The binder, an antibody Fv, covers a patch of the bacterial sulfur carrier protein ThiS made of strands and the loops beside them. The surface is largely nonpolar, with an exposed aromatic ring and charged residues at its margins.

Target sequence: MRISVTVNGTKREFEAPVNIGGALKVEGYEGMLVAVAVNGHFVPKAQHGVSRLKDGDEVEIVSPMQGG

Starting design: VH: QVQLQESGPGLVKPSETLSLTCTVSGGSVTSSNYIWGWIRQPPGKGLEWIGSILAGRILHYNPSLKSRVTISVDTSKNQFSLKMNSMTAADTAVYYCARSGPDLDRGGGVQFGGPIDYWGQGTLVTVSS VL: QSALTQPPSVSGAPGQRVAISCTGSSANIGAGEYVHWYQQLPRTAPKLLIYGNSKRASGVPDRFSGSQSGTSASLVITGLQPEDEADYFCQSADDITSDPVFGTGTKVTVL

In silico complex, binder last:
């Protein structure tokens, strides 16, 4: 089953079931320190391996661009 | 040098909505390097985290409060705000806005629950009829 | 959420050493979440004192030190001075939710 998810404003397709960790790997963020939100709400890193994405979810991946 | 200043009414009636604004100078509320949050302290008591926002758009709320809390950003004024519905006497507290910086001990990433390096001076909100 | 437990008060004479414990659990400090410390002088906002278990914030004298072991952390003040009379709070985070978790607070009295 394929689902459509928006990642940082761009539509992506994933083979369901897929969790946030899997989506991060596909999108090239594996091993990077990023903050992730689904539908505007923060999802802690400890939950990435169990938090499944649904069709139509909006995923935001934020990495630091500049230091303080 | 970042400065945070709370503004809003000091008196709220029971069952009404608190609305507070934090004006930030010396930094951007939309920076992906910083988390901006609200923390309260009942008189003579400890600190309670209310909620925070990262990069002007990623929200994280205290689960015990989240049903009545909304945090928002006004990018044009470089402000972030707190609305809290259904106020009761138990909500009487000093309300602080705050910034949490990058967690330098975890490789420079920003994380919720990190150290709070800037605090506003606080504003007392009393809930009374 | 759950609070970190601190003694309500500690006291010492000028020049003495005091220690403030901060007791958490396997869900926060014991899971490897860092501990930060804040000093709150009377009628003022808290100020960051120690972060990342043991690192002093800018301008903090070296008579303040922090440490962590197991599920607990400690703030030590050596050479206690009258201006150290304040409330002290520790803070960590829940390892699953990343919720900030504050300590119950300790009043330090200088005799």
């Amino acid at each position: 089953m394929r689902i459509s998810v928006t990642v940082n404003g761009t539509k992506r397709e994933f083979e369901a079931p897929v969790n946030i960790g899997g989506a991060l790997k596909v999108e090239g963020y594996e091993g990077m320190l990023v903050a992730v939100a689904v539908n505007g709400h923060f999802v802690p890193k400890a939950q990435h391996g169990v938090s499944r994405l649904k069709d139509g979810d909006e995923v935001e991946i934020v990495s630091p661009m500049q230091g303080g | 040098q970042v400065q945070l200043q709370e503004s809003g009414p000091g008196l709220v009636k029971p069952s009404e909505t608190l609305s507070l604004t934090c004006t930030v100078s010396g930094g951007s509320v939309t920076s992906s390097n910083y988390i901006w949050g609200w923390i309260r302290q009942p008189p003579g008591k400890g600190l309670e985290w209310i909620g925070s926002i990262l990069a002007g758009r990623i929200l994280h709320y205290n689960p015990s409060l989240k049903s009545r809390v909304t945090i928002s950003v006004d990018t044009s004024k470089n402000q972030f705000s707190l609305k809290m519905n259904s106020m009761t006497a138990a909500d009487t507290a000093v309300y602080y806005c705050a910034r949490s910086g990058p967690d330098l001990d975890r490789g420079g990433g920003v994380q919720f629950g990190g150290p709070i390096d800037y605090w506003g001076q606080g504003t007392l909100v009393t809930v009374s009829s | 959420q759950s609070a970190l437990t601190q003694p309500p008060s500690v006291s010492g004479a000028p020049g003495q050493r005091v220690a403030i414990s901060c007791t958490g659990s396997s869900a926060n400090i014991g899971a490897g979440e860092y501990v930060h410390w804040y000093q709150q002088l009377p009628r003022t906002a808290p100020k960051l004192l120690i972060y990342g278990n043991s690192k002093r914030a800018s301008g903090v004298p070296d008579r303040f030190s922090g440490s962590q072991s197991g599920t607990s952390a400690s703030l030590v003040i050596t050479g206690l001075q009258p201006e150290d009379e304040a409330d002290y709070f520790c803070q960590s985070a829940d390892d699953i939710t990343s919720d900030p978790v504050f300590g119950t607070g300790t009043k330090v009295t200088v005799l």

Every structure and every effect on binding described here comes from computation, not experiment. Numbering is sequential along each chain rather than following an antibody scheme. Binder residues carry the label VH or VL, and unlabelled residues belong to the target.

At the start, CDR-H2 provides much of the interface. VH Arg57 forms a salt bridge with Glu60, VH Ile58 lies against Ala37, Phe42 and Val62, and VH Leu59 touches His41 while making backbone-to-backbone hydrogen bonds with Gly40 and Phe42. VH His60, VH Phe112 and VL Ser98 also gather around Phe42, and VL Ile96 meets Ala46. This design is the first lead, and each variant is built on the current lead and compared with it.

## Variant 1: VH G107E

In the model, VH G107E appears to boost binding greatly. VH Gly107, in CDR-H3, only grazes Leu33, whereas the glutamate makes a hydrogen bond, involving backbone, with Lys45. Elsewhere, VH Ile58 gains contact with Ala35 and VH Leu59 loses His41.

An acidic residue is a reasonable neighbor for a lysine, although no salt bridge is seen. Replacing glycine also restricts the backbone, which may help settle the loop. This variant becomes the current lead.

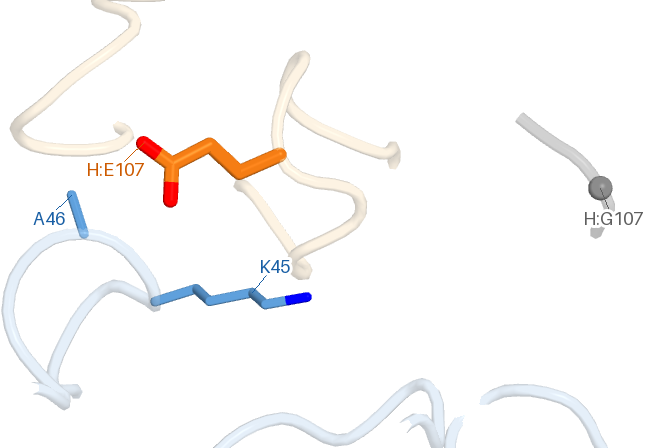
VH G107E near target Lys45 and Ala46, with the old binder laid onto the new pose, the old side chain in gray, the new one in orange and target residues in blue. Here and below, any dashes link polar atoms that lie close in one sampled model; the discussion ignores those that don't recur across predictions.

## Variant 2: VH G109T

For VH G109T, we'd expect weaker binding than the current lead's. VH Gly109, also in CDR-H3, brushes Leu33 and Lys45, while the threonine keeps no lasting contact with the target. Glycine can adopt backbone angles that a beta-branched residue resists, and the loop may need that freedom here. The glycine stays.

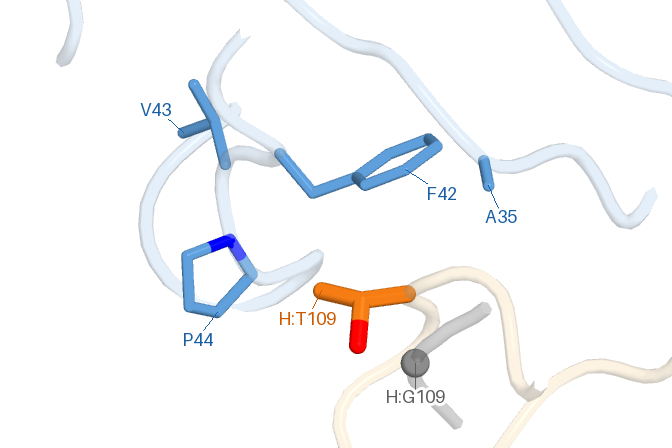
VH G109T with target Ala35, Phe42, Val43 and Pro44, the old binder laid onto the new pose.

## Variant 3: VL S98R

VL S98R is a large predicted loss for binding. Both serine and arginine at this CDR-L3 position rest against Phe42, so the contacts alone do not explain the drop. A long, charged side chain may be hard to accommodate beside a ring that other binder residues already surround. The lead is unchanged.

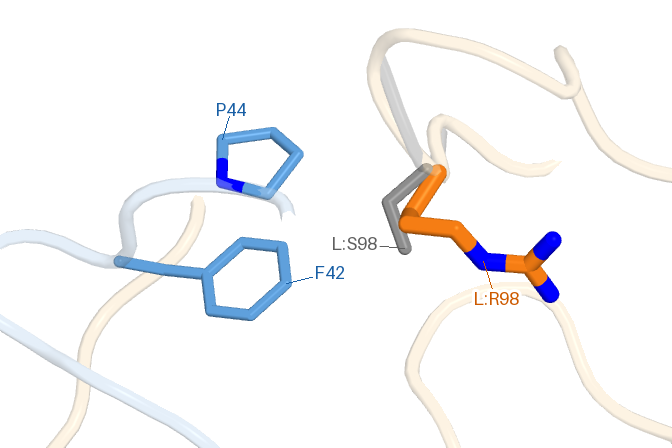
VL S98R beside target Phe42 and Pro44.

## Variant 4: VH A55Q/I58V

With VH A55Q/I58V in place, the binder is predicted to bind far worse. In the lead, these CDR-H2 residues cover the strands, VH Ala55 against Val62 and VH Ile58 against Ala35, Ala37, Phe42 and Val62. The variant cannot be placed reliably on the target, so its contacts are unknown.

Glutamine could crowd a nonpolar spot, and valine could leave a gap, but the two effects cannot be separated. Neither replacement is kept.

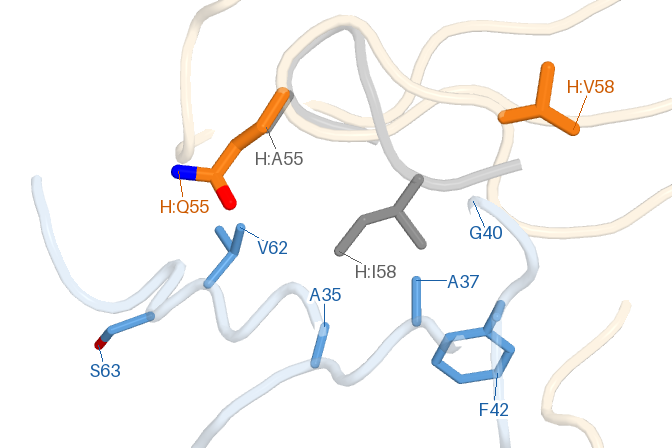
VH A55Q/I58V laid onto the earlier design's pose, near target Ala35, Ala37, Phe42 and Val62.

## Variant 5: VH L104F/VL T97S

By the calculation, VH L104F/VL T97S appears to be neutral for binding. VH Leu104 in CDR-H3 has no consistent partner, while the phenylalanine reaches Leu33, Pro64 and Met65. In CDR-L3, serine at VL 97 skims Phe42 and Pro44 just as threonine does.

The ring finds chemically suitable neighbors, yet the pair brings no net benefit, a reminder that added contact need not mean a better design. The lead stays as it is.

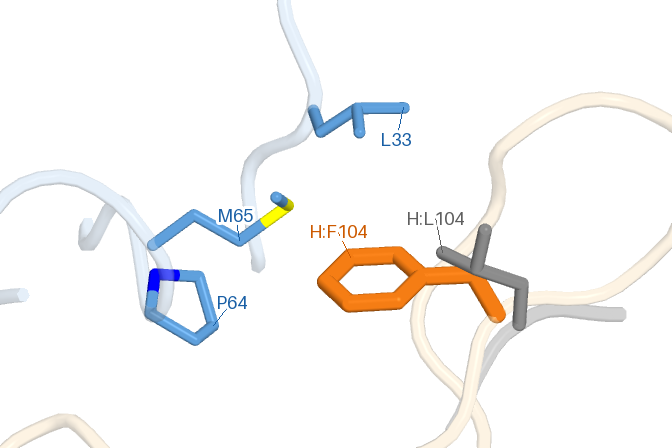
VH L104F with target Leu33, Pro64 and Met65.

## Variant 6: VH S32I/R57Y

We'd expect VH S32I/R57Y to bind more weakly than the current lead. In CDR-H1, VH Ser32 lightly touches Val62, Ser63, Pro64 and Gln66, and isoleucine settles against Pro64. Tyrosine at VH 57 still lies along Glu60 but cannot form arginine's salt bridge. VH Ile58 also loses Ala35, while VL Ile96 gains a backbone hydrogen bond with Gln47 and VL Ser98 reaches Pro44.

The missing charge pair is a plausible cause, though neither replacement is tested alone. Both are discarded.

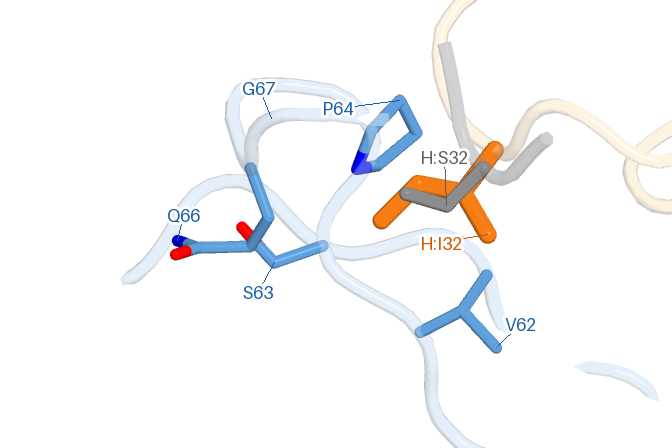
VH S32I near target Val62, Ser63, Pro64, Gln66 and Gly67.

## Variant 7: VH R57F/I58Y

VH R57F/I58Y is a severe loss for predicted binding. The replacements remove the arginine that pairs with Glu60 and the isoleucine that covers Ala35, Ala37, Phe42 and Val62, and no trustworthy model of the complex emerges. Adjacent rigid rings may be too bulky for CDR-H2 to sit close to the strands, and phenylalanine offers Glu60 no countercharge. The lead keeps its original residues.

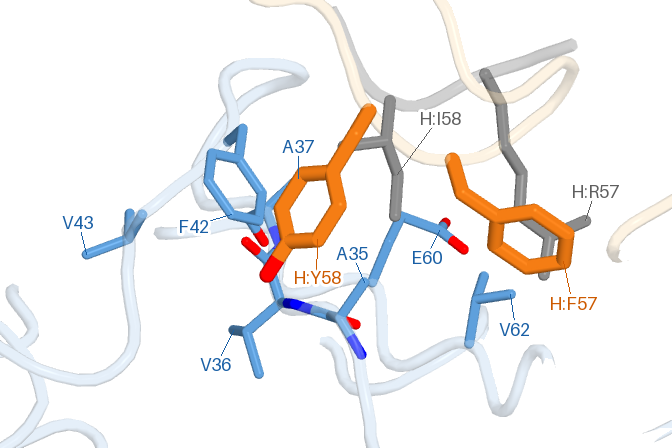
VH R57F/I58Y laid onto the earlier design's pose, near target Ala35, Ala37, Phe42, Glu60 and Val62.

## Variant 8: VH I58M

With VH I58M, the modelled binder plausibly binds better. Methionine keeps isoleucine's contacts with Ala35, Ala37 and Val62, gives up Phe42, and extends to Val36, Glu60 and Ile61. VH Leu59 regains His41, VL Ile96 forms a backbone hydrogen bond with Gln47, and VL Ser98 meets Pro44.

Methionine is nonpolar, unbranched and flexible, so it can probably follow the strand surface in a way that a short valine or a stiff tyrosine cannot. This variant becomes the current lead.

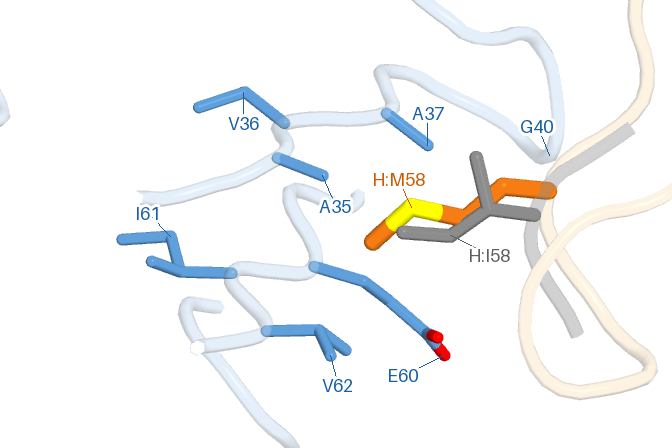
VH I58M against target Ala35, Val36, Ala37, Glu60, Ile61 and Val62.

## Variant 9: VH R106E

In the model, VH R106E appears to compromise binding badly. Neither arginine nor glutamate at this CDR-H3 position holds a stable contact with the target. The differences lie elsewhere: VH Met58 trades Ile61 for Phe42, VH Leu59 loses His41, and VH Pro102 loses Pro64.

The effect therefore looks indirect, perhaps a shift in how the loop sits in this particular lead. The replacement is not kept.

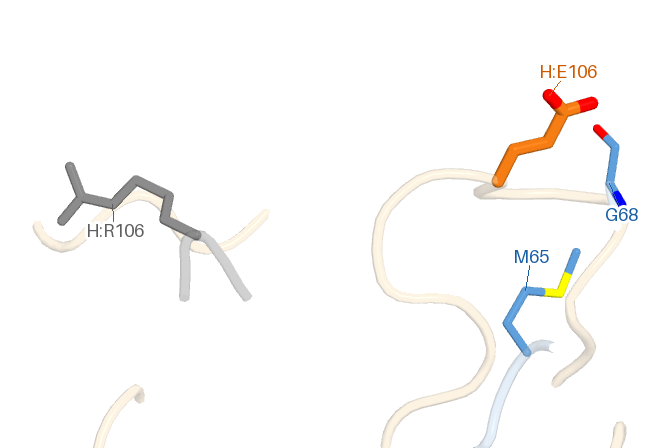
VH R106E with target Met65 and Gly68, the old binder laid onto the new pose.

## Variant 10: VH G101I/VL S98V

For VH G101I/VL S98V, we'd expect stronger binding than the current lead's. VH Gly101 in CDR-H3 has no regular contact, and isoleucine only just reaches Gly67. Valine at VL 98 lies against Phe42 and Pro44, as serine does. VH Ser32 gains Val62 and VH Leu104 gains Pro64, while VL Ile96 loses its hydrogen bond with Gln47.

Compact, nonpolar valine suits those rings, and isoleucine may firm up CDR-H3, but the credit cannot be divided. Both replacements pass into the new lead.

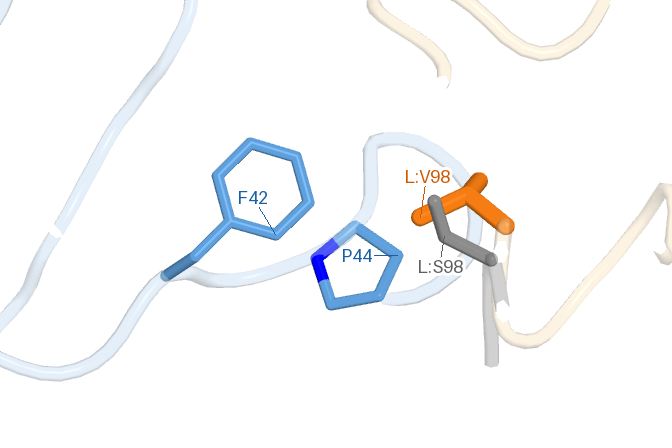
VL S98V beside target Phe42 and Pro44.

## Variant 11: VH G108V/VL D95G

VH G108V/VL D95G is predicted to be binding-neutral. In CDR-H3, VH 108 only brushes Lys45 as either glycine or valine, and in CDR-L3, VL 95 stays clear of the target as either aspartate or glycine. VH Val110 loses contact with Phe42 without an evident net cost. Both replaced positions seem peripheral, and the lead is retained.

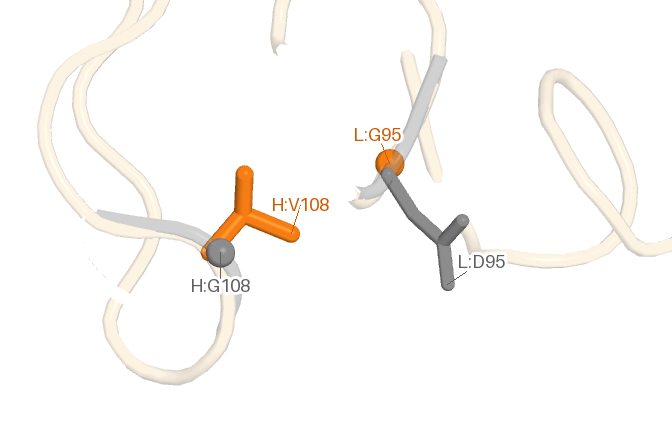
VH G108V/VL D95G, with no target residue close enough to be drawn.

## Variant 12: VH R106E/VL I96L

With VH R106E/VL I96L in place, the binder is expected to bind about as well as the current lead. The glutamate now makes a hydrogen bond involving backbone with Lys45, where arginine has no settled contact. VL Ile96 skims Pro44 and Ala46, while leucine sits more firmly against Ala46. VH Ser32 loses Val62.

VH R106E alone is predicted to be very costly in an earlier lead, so its effect seems to depend on context. Either the intervening replacements or the leucine could account for the difference. The lead does not change.

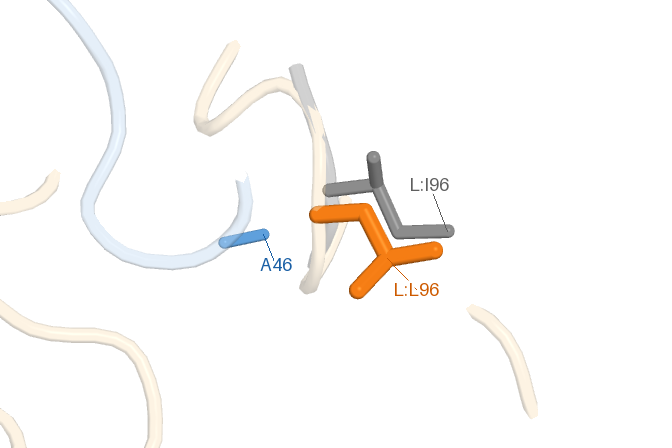
VL I96L next to target Ala46.

## Variant 13: VH G108V/VL I96L

By the calculation, VH G108V/VL I96L appears to leave binding much the same. Valine, like glycine, makes only glancing contact with Lys45, and leucine, like isoleucine, only skims Pro44 and Ala46. VH Ser32 again loses Val62. The firmer contact between leucine and Ala46 does not recur, suggesting that it is marginal. Neither replacement is carried forward.

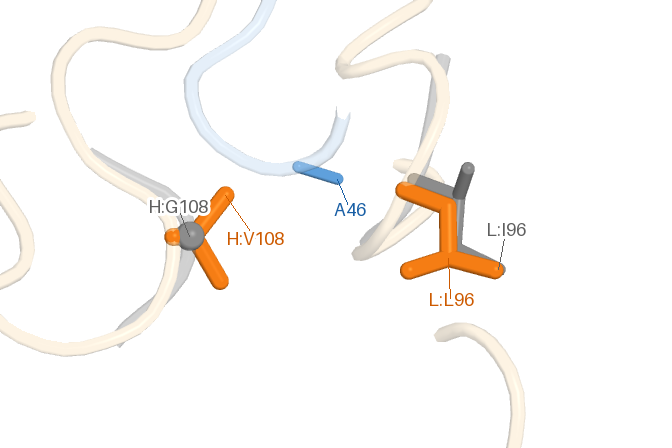
VH G108V/VL I96L near target Ala46.

## Variant 14: VH V110F/VL V98M

For VH V110F/VL V98M, we'd expect far weaker binding than the current lead's. VH Val110 in CDR-H3 touches Ala35 and Phe42, while phenylalanine keeps Ala35 but exchanges Phe42 for Pro64. Methionine at VL 98 keeps Phe42 and loses valine's contact with Pro44. VH Ser32 loses Val62 as well.

Both replacements enlarge a neighbor of Phe42, so crowding is a reasonable inference. It would fit the result for arginine at VL 98, although either replacement could dominate here. Both valines stay.

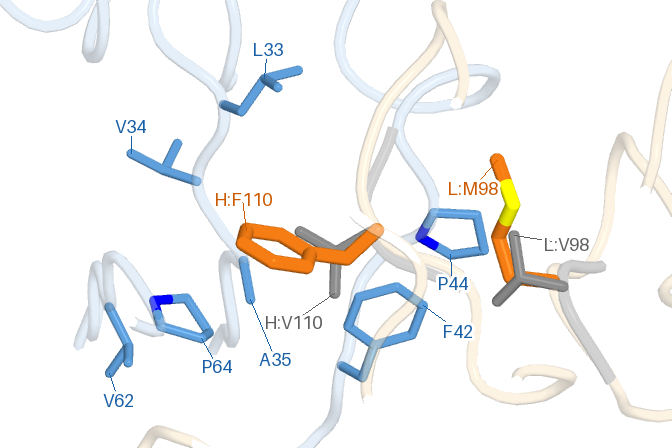
VH V110F/VL V98M among target Ala35, Phe42, Pro44 and Pro64.

## Variant 15: VH G108Q

VH G108Q is neutral for predicted binding. Glutamine just grazes Lys45, as glycine does, and VH Ser32 loses Val62. Glycine, valine and glutamine all appear acceptable here, probably because the side chain contributes little to the interface. The lead stands.

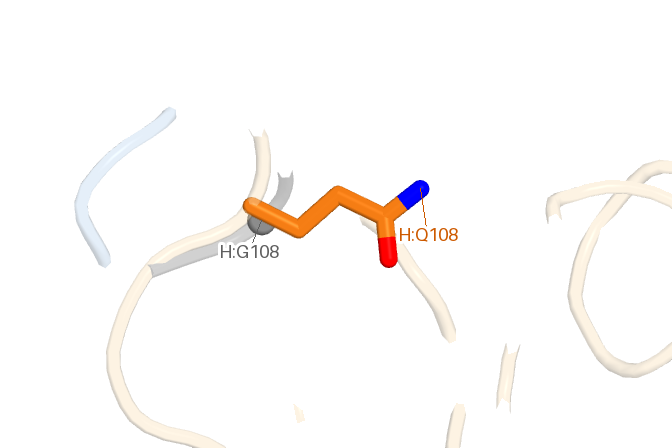
VH G108Q, with no target residue near enough to be drawn.

## What the target wants

The best design overall is variant 10, which carries VH I58M/G101I/G107E and VL S98V. It is predicted to bind far better than the starting design, and its interface is modelled with confidence.

Final design: VH: QVQLQESGPGLVKPSETLSLTCTVSGGSVTSSNYIWGWIRQPPGKGLEWIGSILAGRMLHYNPSLKSRVTISVDTSKNQFSLKMNSMTAADTAVYYCARSIPDLDREGGVQFGGPIDYWGQGTLVTVSS VL: QSALTQPPSVSGAPGQRVAISCTGSSANIGAGEYVHWYQQLPRTAPKLLIYGNSKRASGVPDRFSGSQSGTSASLVITGLQPEDEADYFCQSADDITVDPVFGTGTKVTVL

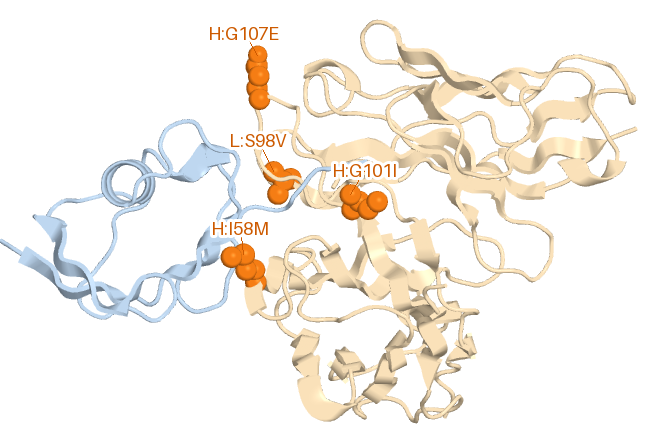
The whole final complex, with the target in pale blue, the binder in pale orange and side chains that differ from the start as orange spheres.

The predictions favor a binder anchored by CDR-H2. VH 58 does best with a flexible, nonpolar methionine spread over Ala35 to Ala37 and Glu60 to Val62. Beside it, the favored design keeps a positive arginine at VH 57 to pair with Glu60, and the backbone hydrogen bonds from VH Leu59 to Gly40 and Phe42.

Phe42 is the other hub, enclosed by VH His60, VH Val110, VH Phe112 and VL Val98, with compact side chains favored at VH 110 and VL 98. Toward the target's C-terminus, VH Ser32 meets Val62, VH Asn33 hydrogen-bonds to the backbone of Met65, VH Leu104 lies against Leu33, Pro64 and Gln66, and framework VL Tyr51 touches Gly68.

In CDR-H3, the predictions favor glycine at VH 109, isoleucine at VH 101 (tested only together with VL Val98) and glutamate at VH 107. That glutamate's hydrogen bond with Lys45 is not among the final model's main contacts, so its benefit may lie partly in shaping the loop.

The models argue against extra bulk around Phe42, against the paired CDR-H2 replacements that remove the salt bridge or put valine or tyrosine at VH 58, and against assuming that a charge reversal at VH 106 is harmless. The replacements tried at the edges, at VH 108 and VL 95 to 97, offer little predicted gain.